# Reading a helical interface: a minibinder against a DUF465 protein

The surface our binder covers is mostly helix. Along one side runs the target's N-terminal helix, which presents phenylalanines, methionine and histidines. Past a short loop, further helices add a patch of aliphatic side chains bordered by charged and polar ones. The target is a DUF465 domain-containing protein from Aliiruegeria lutimaris, and the binder is a 92-residue miniprotein that meets it with its second and third helices.

Target sequence: MDFKKFTARMHDYHERLEKHKAHPIESCHVREILARLEAKEAQLQAKLDAAHKQDKRERISGKLKTVGTQISRARHLLREVENAA

Starting binder: GIEEKIKIVRSLIKKAKRQIALAKRILKKNGGSSAENFILDQIQSALDDIEDYFEDALDEDSEDEKDELLSELVSDSKELAELLSRYIRIIQ

A model of the two together, with the target as the first chain:
């Protein structure tokens, strides 16, 4: 991950939140993040399908649950941003 | 040295985890917006990346490369902690 790019983006979002902007996060960034999350979900599902040991399966299932929640929040945010445009 | 950098990174990761837990409680209490939750998810993802890179650095055999990776992690971890502190002030 390019940490300097991440940091710059977060500072911009923090400033937009402080100024109470209606849409502090751009739809193009949400779409970028959603694509990355969906790819991660597919990778984790493939790992789960291949895993035989129960403790490994439980760890992967936990990660899938977290990613699923993040996908749901990103999709909701995307709808909000696109509907307000 | 290397051992000092390891201790610093571990300490900052622990601090960041406490800050994220606090942020989640604040968002739950205040009814956090979709944007606020999304931003916290990105910060959580960055912390997860730092932890992965930290594990890689601990496994690095080259002393010079290990030292360089750890120096970068110290810097990144400090910046993440600052981002979290600002984020918490904003959402309170």
């Amino acid at each position: 991950m390019d940490f300097k790019k991440f940091t710059a983006r977060m500072h911009d979002y923090h400033e937009r939140l402080e100024k109470h902007k209606a849409h502090p996060i751009e739809s193009c960034h949400v779409r970028e993040i959603l694509a990355r999350l969906e790819a991660k979900e597919a990778q984790l599902q493939a790992k789960l399908d291949a895993a035989h040991k129960q403790d490994k399966r439980e760890r992967i299932s936990g990660k899938l649950k977290t990613v699923g929640t993040q996908i749901s929040r990103a999709r909701h945010l995307l709808r909000e941003v696109e509907n307000a445009a | 040295g290397i051992e000092e950098k390891i201790k610093i990174v571990r300490s900052l990761i622990k601090k960041a985890k406490r800050q994220i837990a606090l942020a989640k409680r604040i968002l739950k209490k205040n009814g956090g917006s979709s944007a606020e939750n999304f931003i916290l998810d990105q910060i959580q993802s960055a912390l997860d990346d730092i932890e992965d890179y930290f594990e890689d650095a601990l496994d690095e055999d080259s002393e010079d490369e290990k030292d360089e990776l750890l120096s970068e992690l110290v810097s990144d971890s400090k910046e993440l902690a600052e981002l979290l502190s600002r984020y918490i002030r904003i959402i309170q």

Every structure and binding outcome here is a computer prediction, and none comes from an experiment. Each mutant is built on the best design so far, called the baseline, and compared with it. Mutations always refer to the binder.

## The middle and start of helix 2

Q42F replaces a glutamine in the middle of helix 2 that rests against the target's M10 and I33. Computed binding goes down. The phenylalanine keeps both partners and also reaches M1, F6, R9, Y13 and H29, but elsewhere the binder's E36, L83 and Y87 each lose a contact. The ring may be bulky enough to disturb how the neighboring side chains sit.

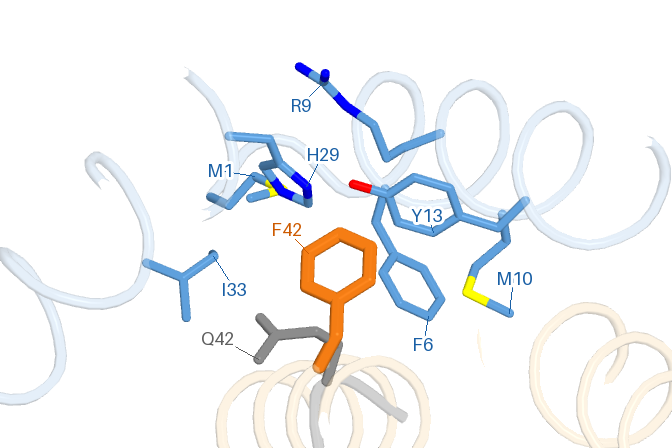
Q42F among target residues M1, F6, R9, M10, Y13, H29 and I33, with the old side chain in gray, the new one in orange and the target's residues in blue. Only one of the repeated predictions is pictured each time, with dashes for its possible hydrogen bonds; only those that persist from model to model count as bonds in the text.

Near the start of the helix, A35Q lengthens an alanine that sits against the target's loop residues P24 and I25. This lowers computed binding. Glutamine touches the same pair, so the contacts offer little explanation, though a polar amide may be a poor match for two nonpolar neighbors.

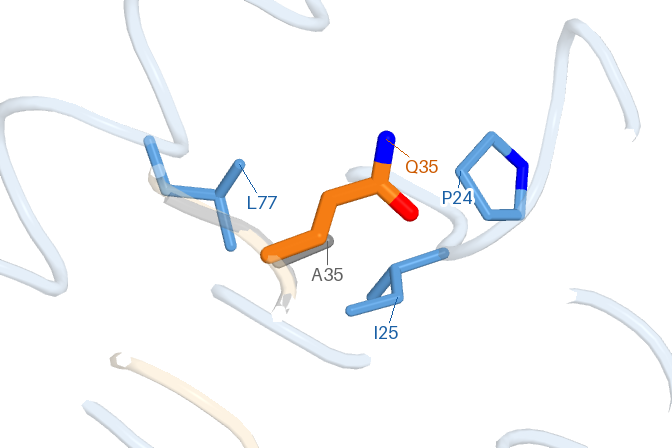
A35Q beside target residues P24, I25 and L77.

Next door, S34T adds a methyl group to a serine that hydrogen-bonds to the target's H76 and E80 and touches L77. Computed binding holds about steady, so the serine stays. Threonine keeps the bond to E80 and still contacts H76 and L77, which suggests that either small hydroxyl side chain can serve.

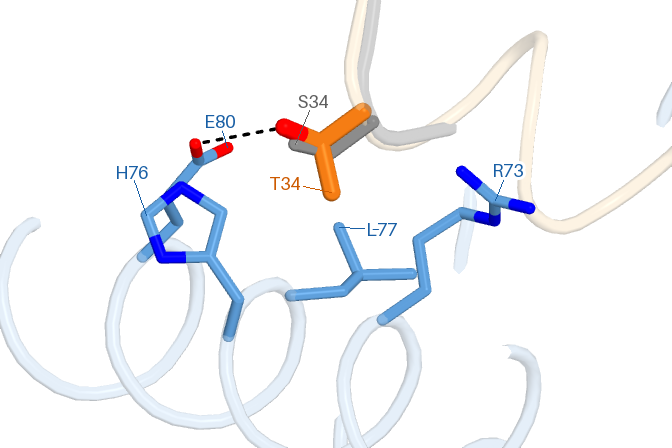
S34T with target residues R73, H76, L77 and E80.

N37Q extends an asparagine that lies against the target's R73. Computed binding goes up, and Q37 joins the baseline. Its partner is still R73 alone. The extra methylene may let it lie more comfortably along the arginine, but no new contact accounts for the gain.

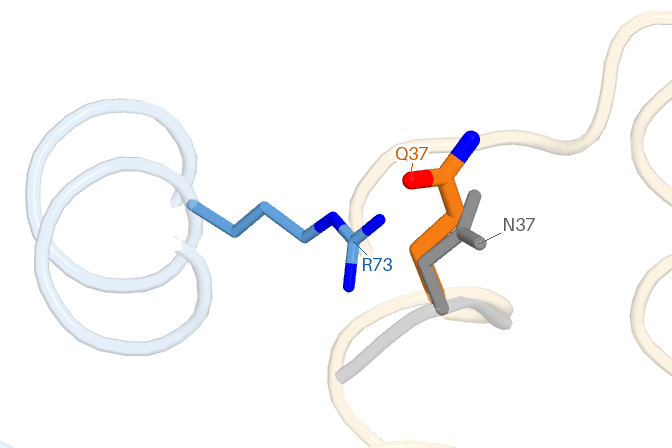
N37Q next to the target's R73.

## Across both binding helices

The next mutant combines I43M, D49E and Y87F. On helix 2, I43 only grazes the target's F6, M10 and H14, while D49 touches M1. On helix 3, Y87 rests on the target's H14. Together the mutations raise computed binding, and all three are carried forward.

M43 now settles against the target's M10, E49 stays with M1, and F87 reaches L17 as well as H14. The binder's E79 also trades its packing against F3 and T7 for a hydrogen bond to T7. A flexible methionine and a ring without its hydroxyl plausibly fit this largely nonpolar stretch better, though no single mutation can be credited.

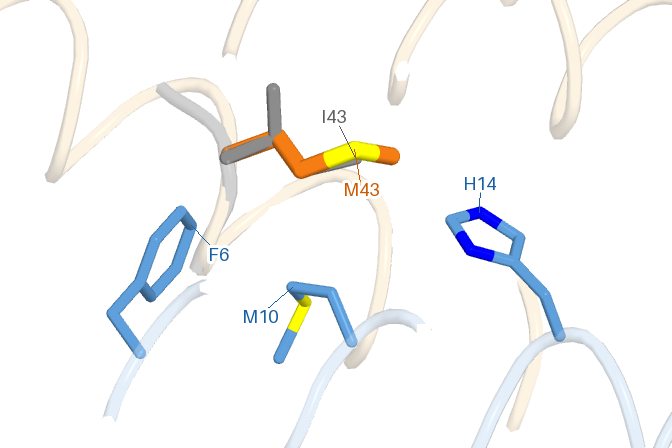
I43M with target residues F6, M10 and H14.

D41S and D76S turn two aspartates into serines. D41, on helix 2, forms a salt bridge with the target's R73 and contacts Q70, including through a backbone hydrogen bond. D76, on helix 3, touches the target's F3. Computed binding falls sharply. S76 still meets F3, but S41 is left with only glancing contact to Q70 and R73. The lost charge pair is the likelier cause, since serine is both short and neutral.

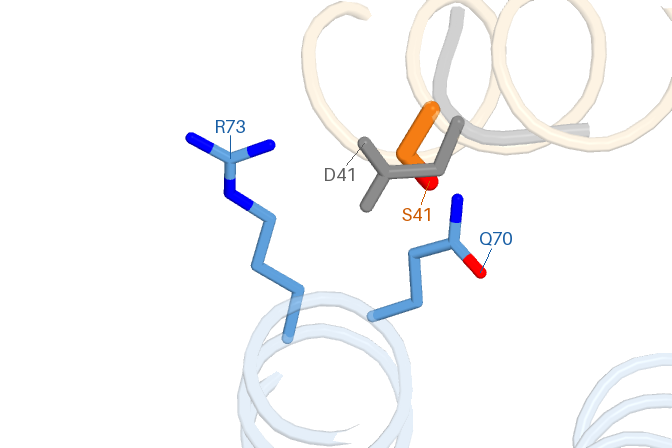
D41S near target residues Q70 and R73.

F38A, E79Q and L80F arrive together. F38 sits in a hydrophobic pocket made of the target's I25, V30, I33, A74 and L77. On helix 3, E79 hydrogen-bonds to T7, and L80 just brushes F3 and F6. Computed binding goes down.

Q79 shifts to F3, and F80 makes fuller contact with F3 and F6, but A38 scarcely reaches even I25 and L77. The binder's I50 also loses F3, and its D52 loses a salt bridge to K40. The emptied pocket probably outweighs any packing gained on helix 3.

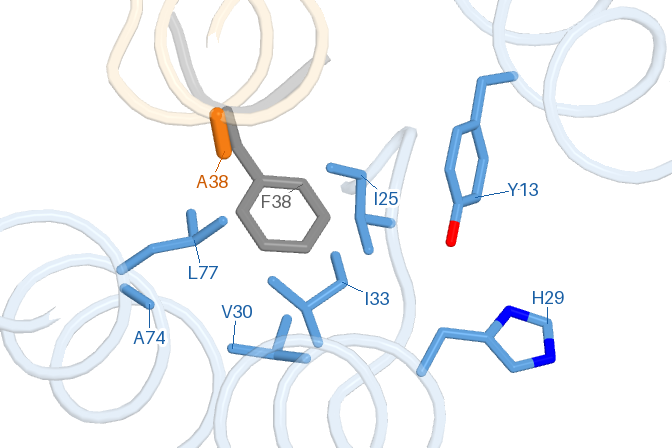
F38A amid target residues Y13, I25, H29, V30, I33, A74 and L77.

## Along the target's first helix

I39M, R86Q and I90L surround the target's L17. I39 touches Y13, L17 and I25, and I90 touches H14, L17 and E18. R86 hydrogen-bonds to H11, lies against H14 and forms a salt bridge with E18. The result is lower computed binding.

L90 keeps the same partners, M39 swaps I25 for H14, and the binder's F87 slips off L17. Q86 hydrogen-bonds to H14 but gives up H11 and E18. Losing arginine's charge and reach could explain the decline, as could the rearranged packing.

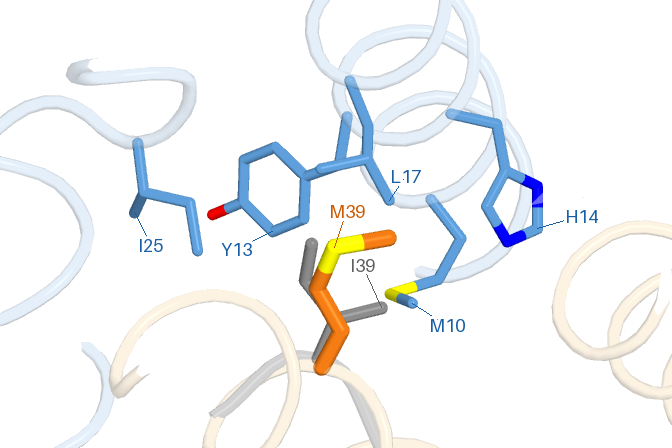
I39M with target residues M10, Y13, H14, L17 and I25.

Q42F returns, this time with E49Y and L83A. Q42 contacts the target's M10 and I33, E49 touches M1, and L83 on helix 3 spans F6, T7, M10, H11 and H14. Computed binding drops steeply.

F42 again spreads over a wide area, Y49 moves to D2, F3 and F6, and A83 retains only M10. Q42F has already lowered predicted binding by itself, and removing a leucine that bridges successive turns of the target helix probably adds to the cost.

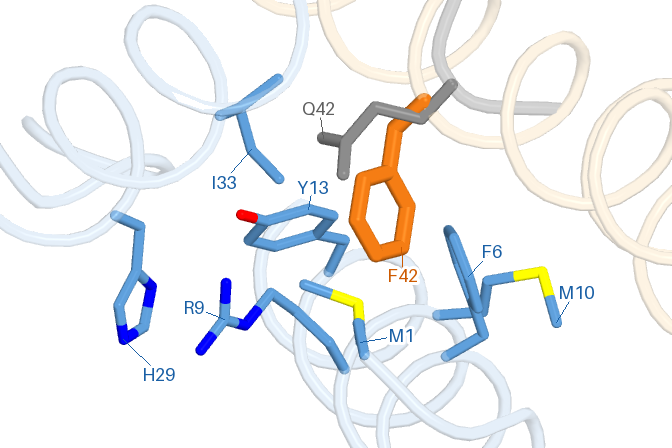
Q42F surrounded by target residues M1, F6, R9, M10, Y13, H29 and I33.

D76N removes the charge from the aspartate beside the target's F3. Computed binding is essentially unchanged, and the baseline keeps D76. Asparagine makes the same contact, although the binder's D52 loses its salt bridge to K40. Charge seems unimportant at position 76, which fits the idea that D41S drove the loss in the double serine mutant.

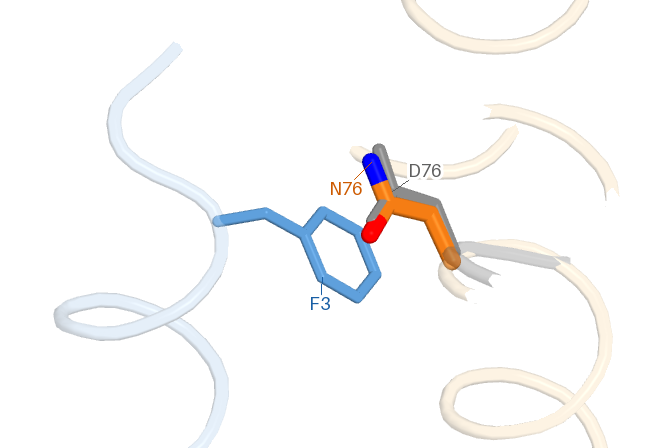
D76N beside the target's F3.

R86L, on its own, replaces the arginine that links the target's H11, H14 and E18. Down goes computed binding. Leucine still lies against H14 but can form neither the hydrogen bond to H11 nor the salt bridge to E18. With this mutation isolated, there is good reason to think that arginine's charged tip contributes.

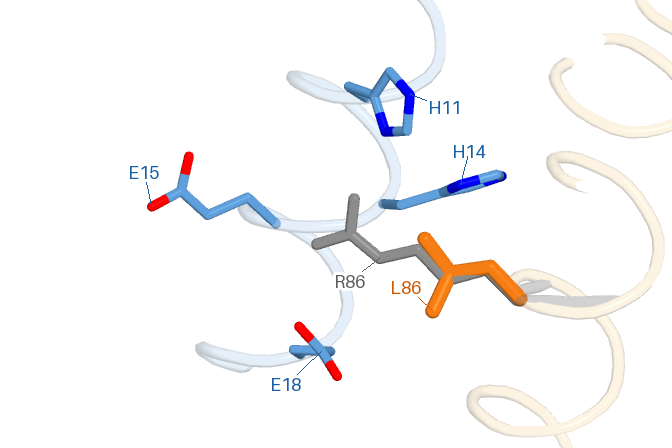
R86L with target residues H11, H14, E15 and E18.

## Helix 2 and its neighbors on helix 3

Q44E and S45M alter adjacent residues facing the target's Q70. Q44 makes only marginal contact with it, while S45 hydrogen-bonds to it. Computed binding rises, and both mutations enter the baseline.

E44 takes over the hydrogen bond to Q70, and M45 reaches the target's I33 and L37. Elsewhere, the binder's D48 gains a salt bridge with K40 and its E79 touches F3. The pair appears to preserve a polar link while covering more hydrophobic surface, though their separate contributions are unknown.

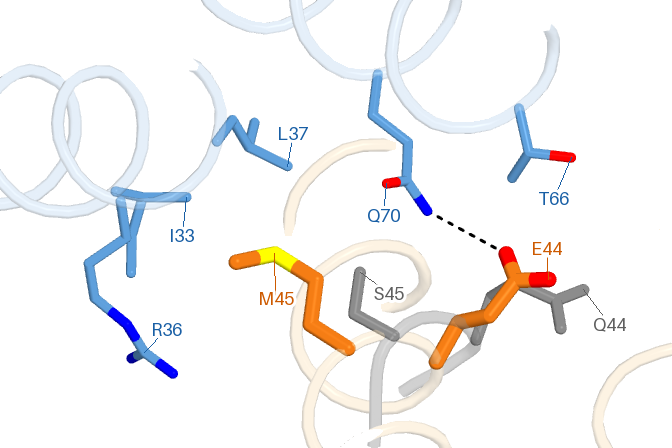
S45M and Q44E with target residues I33, R36, L37, T66 and Q70.

F38L, D52L and F87V put aliphatic side chains at three separate sites. F38 fills the pocket between the target's I25 and L77, D52 pairs with K40, and F87 covers H14 and L17. Computed binding goes down a long way.

L38 keeps I33, A74 and L77 but loses I25 and V30. L52 touches K47 and forms no salt bridge, and V87 no longer reaches L17. The binder's M45 and L80 also lose I33 and F6, respectively. The smaller side chains likely leave gaps that the rings had filled.

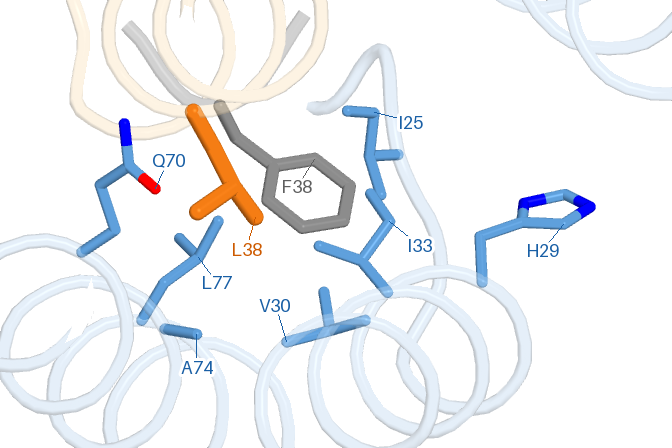
F38L among target residues I25, H29, V30, I33, Q70, A74 and L77.

Q37Y, Q42D and R86T change the glutamine on the target's R73, the glutamine on M10 and I33, and the arginine that engages H11, H14 and E18. The mutant shows a large fall in computed binding.

Y37 stays on R73, and D42 adds F6 and a salt bridge with R9, while T86 keeps only H14. The new salt bridge may not repay the cost of placing a carboxylate among hydrophobic residues, and the polar contacts at position 86 are gone as well.

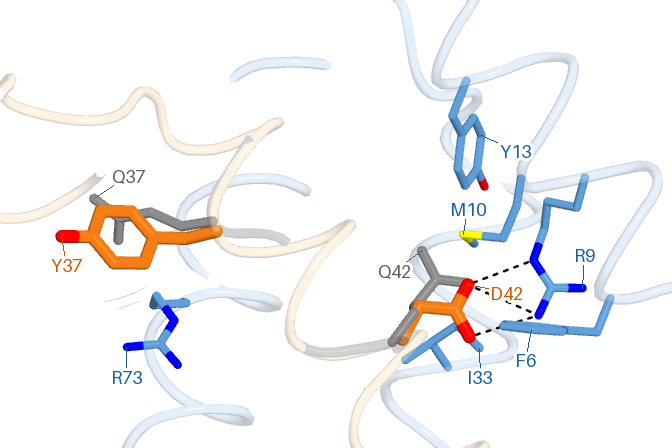
Q42D and Q37Y with target residues F6, R9, M10, Y13, I33 and R73.

E44Y, E79Y and R86S remove three charges. E44 hydrogen-bonds to the target's Q70, E79 touches F3, and R86 holds H11, H14 and E18. Computed binding declines. Y44 exchanges the Q70 bond for contact with T66, Y79 touches F3 and T7, and S86 hydrogen-bonds to H14 alone. As with the other replacements for R86, the links to H11 and E18 disappear, which could be much of the reason.

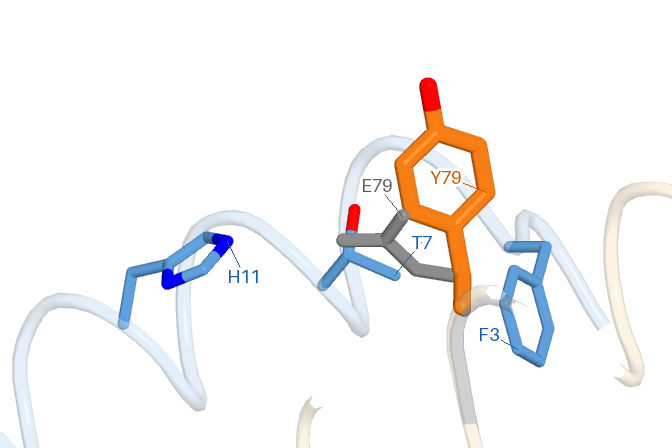
E79Y beside target residues F3, T7 and H11.

D41Q and A46M both lie on helix 2. D41 touches the target's Q70 and pairs with R73, while A46 sits against F6. Computed binding plunges.

Q41 hydrogen-bonds to the backbone of Q70 but makes no salt bridge, and M46 extends to F3 and T7. Meanwhile the binder's Q37 loses R73, its F38 loses A74, and its Y53 loses a hydrogen bond to the backbone of M1. The missing charge echoes D41S, though crowding by methionine may also contribute.

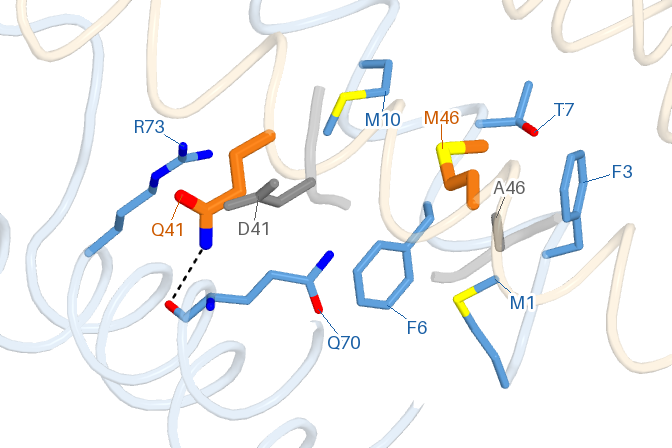
A46M and D41Q with target residues M1, F3, F6, T7, M10, Q70 and R73.

## From the target's loop to its N-terminus

A35I, L80K and F87Y change an alanine on the target's P24, a leucine on F6 and the ring on H14 and L17. This combination reduces computed binding.

I35 touches I25 in place of P24, K80 contacts F3 and F6, and Y87 keeps both partners. Nearby, the binder's F38 loses A74 and its I39 loses I25. Extra bulk at the loop, a charge beside aromatic rings and the restored hydroxyl are all possible causes.

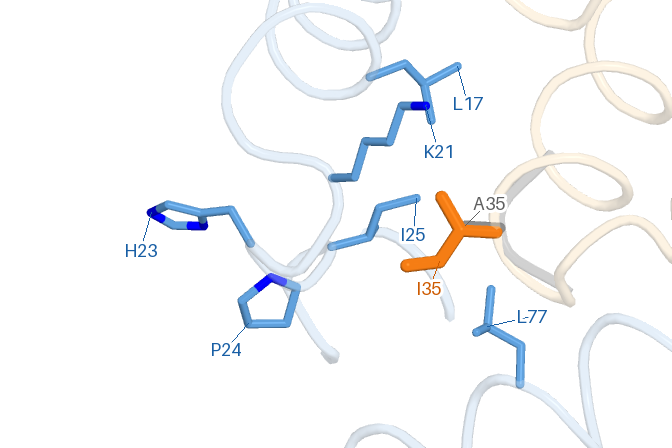
A35I near target residues L17, K21, H23, P24, I25 and L77.

Q37G, M45P and L83H replace the glutamine on the target's R73, the methionine on I33 and L37, and the leucine stretched from F6 to H14. Computed binding ends up far lower. G37 hardly reaches R73, P45 has no consistent target contact, and H83 loses F6 and H11. Glycine and proline also tend to destabilize helices, so helix 2 itself may suffer.

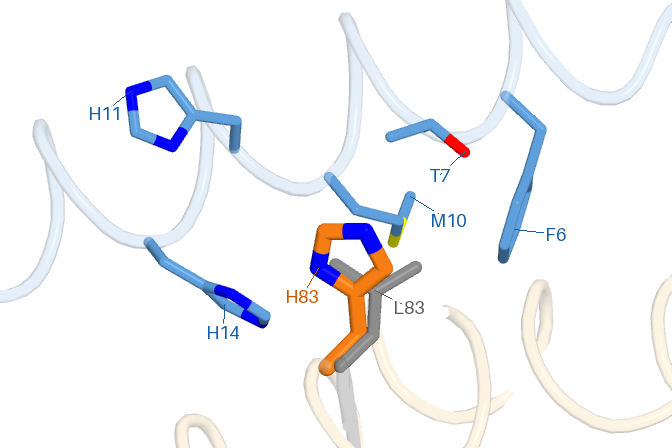
L83H with target residues F6, T7, M10, H11 and H14.

A46W puts tryptophan in place of the alanine against the target's F6. Computed binding goes down. The indole touches M1, D2, F3 and F6, but the binder's E49 loses M1 and its Y53 loses the hydrogen bond to M1's backbone. That bond also vanished in the mutant carrying A46M, suggesting that bulk here displaces the target's N-terminus.

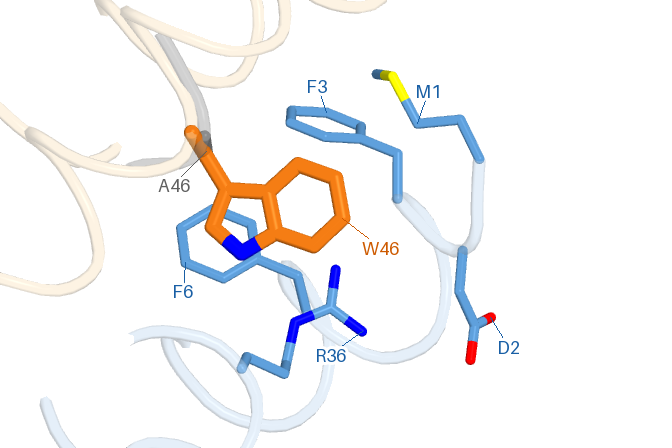
A46W with target residues M1, D2, F3, F6 and R36.

## The interface as a whole

The best design carries N37Q, I43M, Q44E, S45M, D49E and Y87F. Its computed binding is far above that of the starting design, and its interface is predicted with confidence.

Final binder: GIEEKIKIVRSLIKKAKRQIALAKRILKKNGGSSAEQFILDQMEMALDEIEDYFEDALDEDSEDEKDELLSELVSDSKELAELLSRFIRIIQ

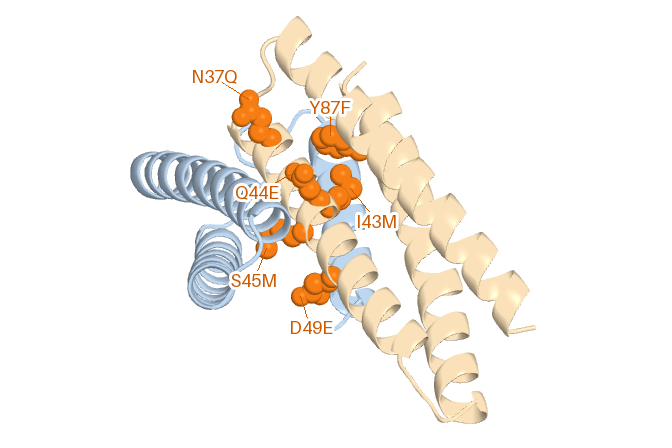
The final complex, with the target in pale blue, the binder in pale orange and the side chains that differ from the start as orange spheres.

The predictions favor hydrophobic side chains sized to their sites. On the binder, that means phenylalanine at 38 for the pocket around the target's V30 and I33, and leucine at 83 along the target's first helix. Methionines at 43 and 45 and phenylalanine at 87 extend this packing over the target's M10, I33, L37 and L17. The evidence for all of these comes from combined mutations.

Around that packing, the predictions favor specific polar partners: binder R86 for the target's H11 and E18, D41 for R73, and E44 for Q70. Glutamine is preferred to asparagine at binder position 37, while 34 accepts serine or threonine and 76 accepts aspartate or asparagine.

They disfavor enlarging the binder's alanines at 35 and 46, replacing Q42 with phenylalanine, removing the charges at 41 and 86, and probably putting helix breakers in helix 2. On this surface, a side chain that touches more of the target can still lower computed binding, apparently by costing its neighbors their contacts.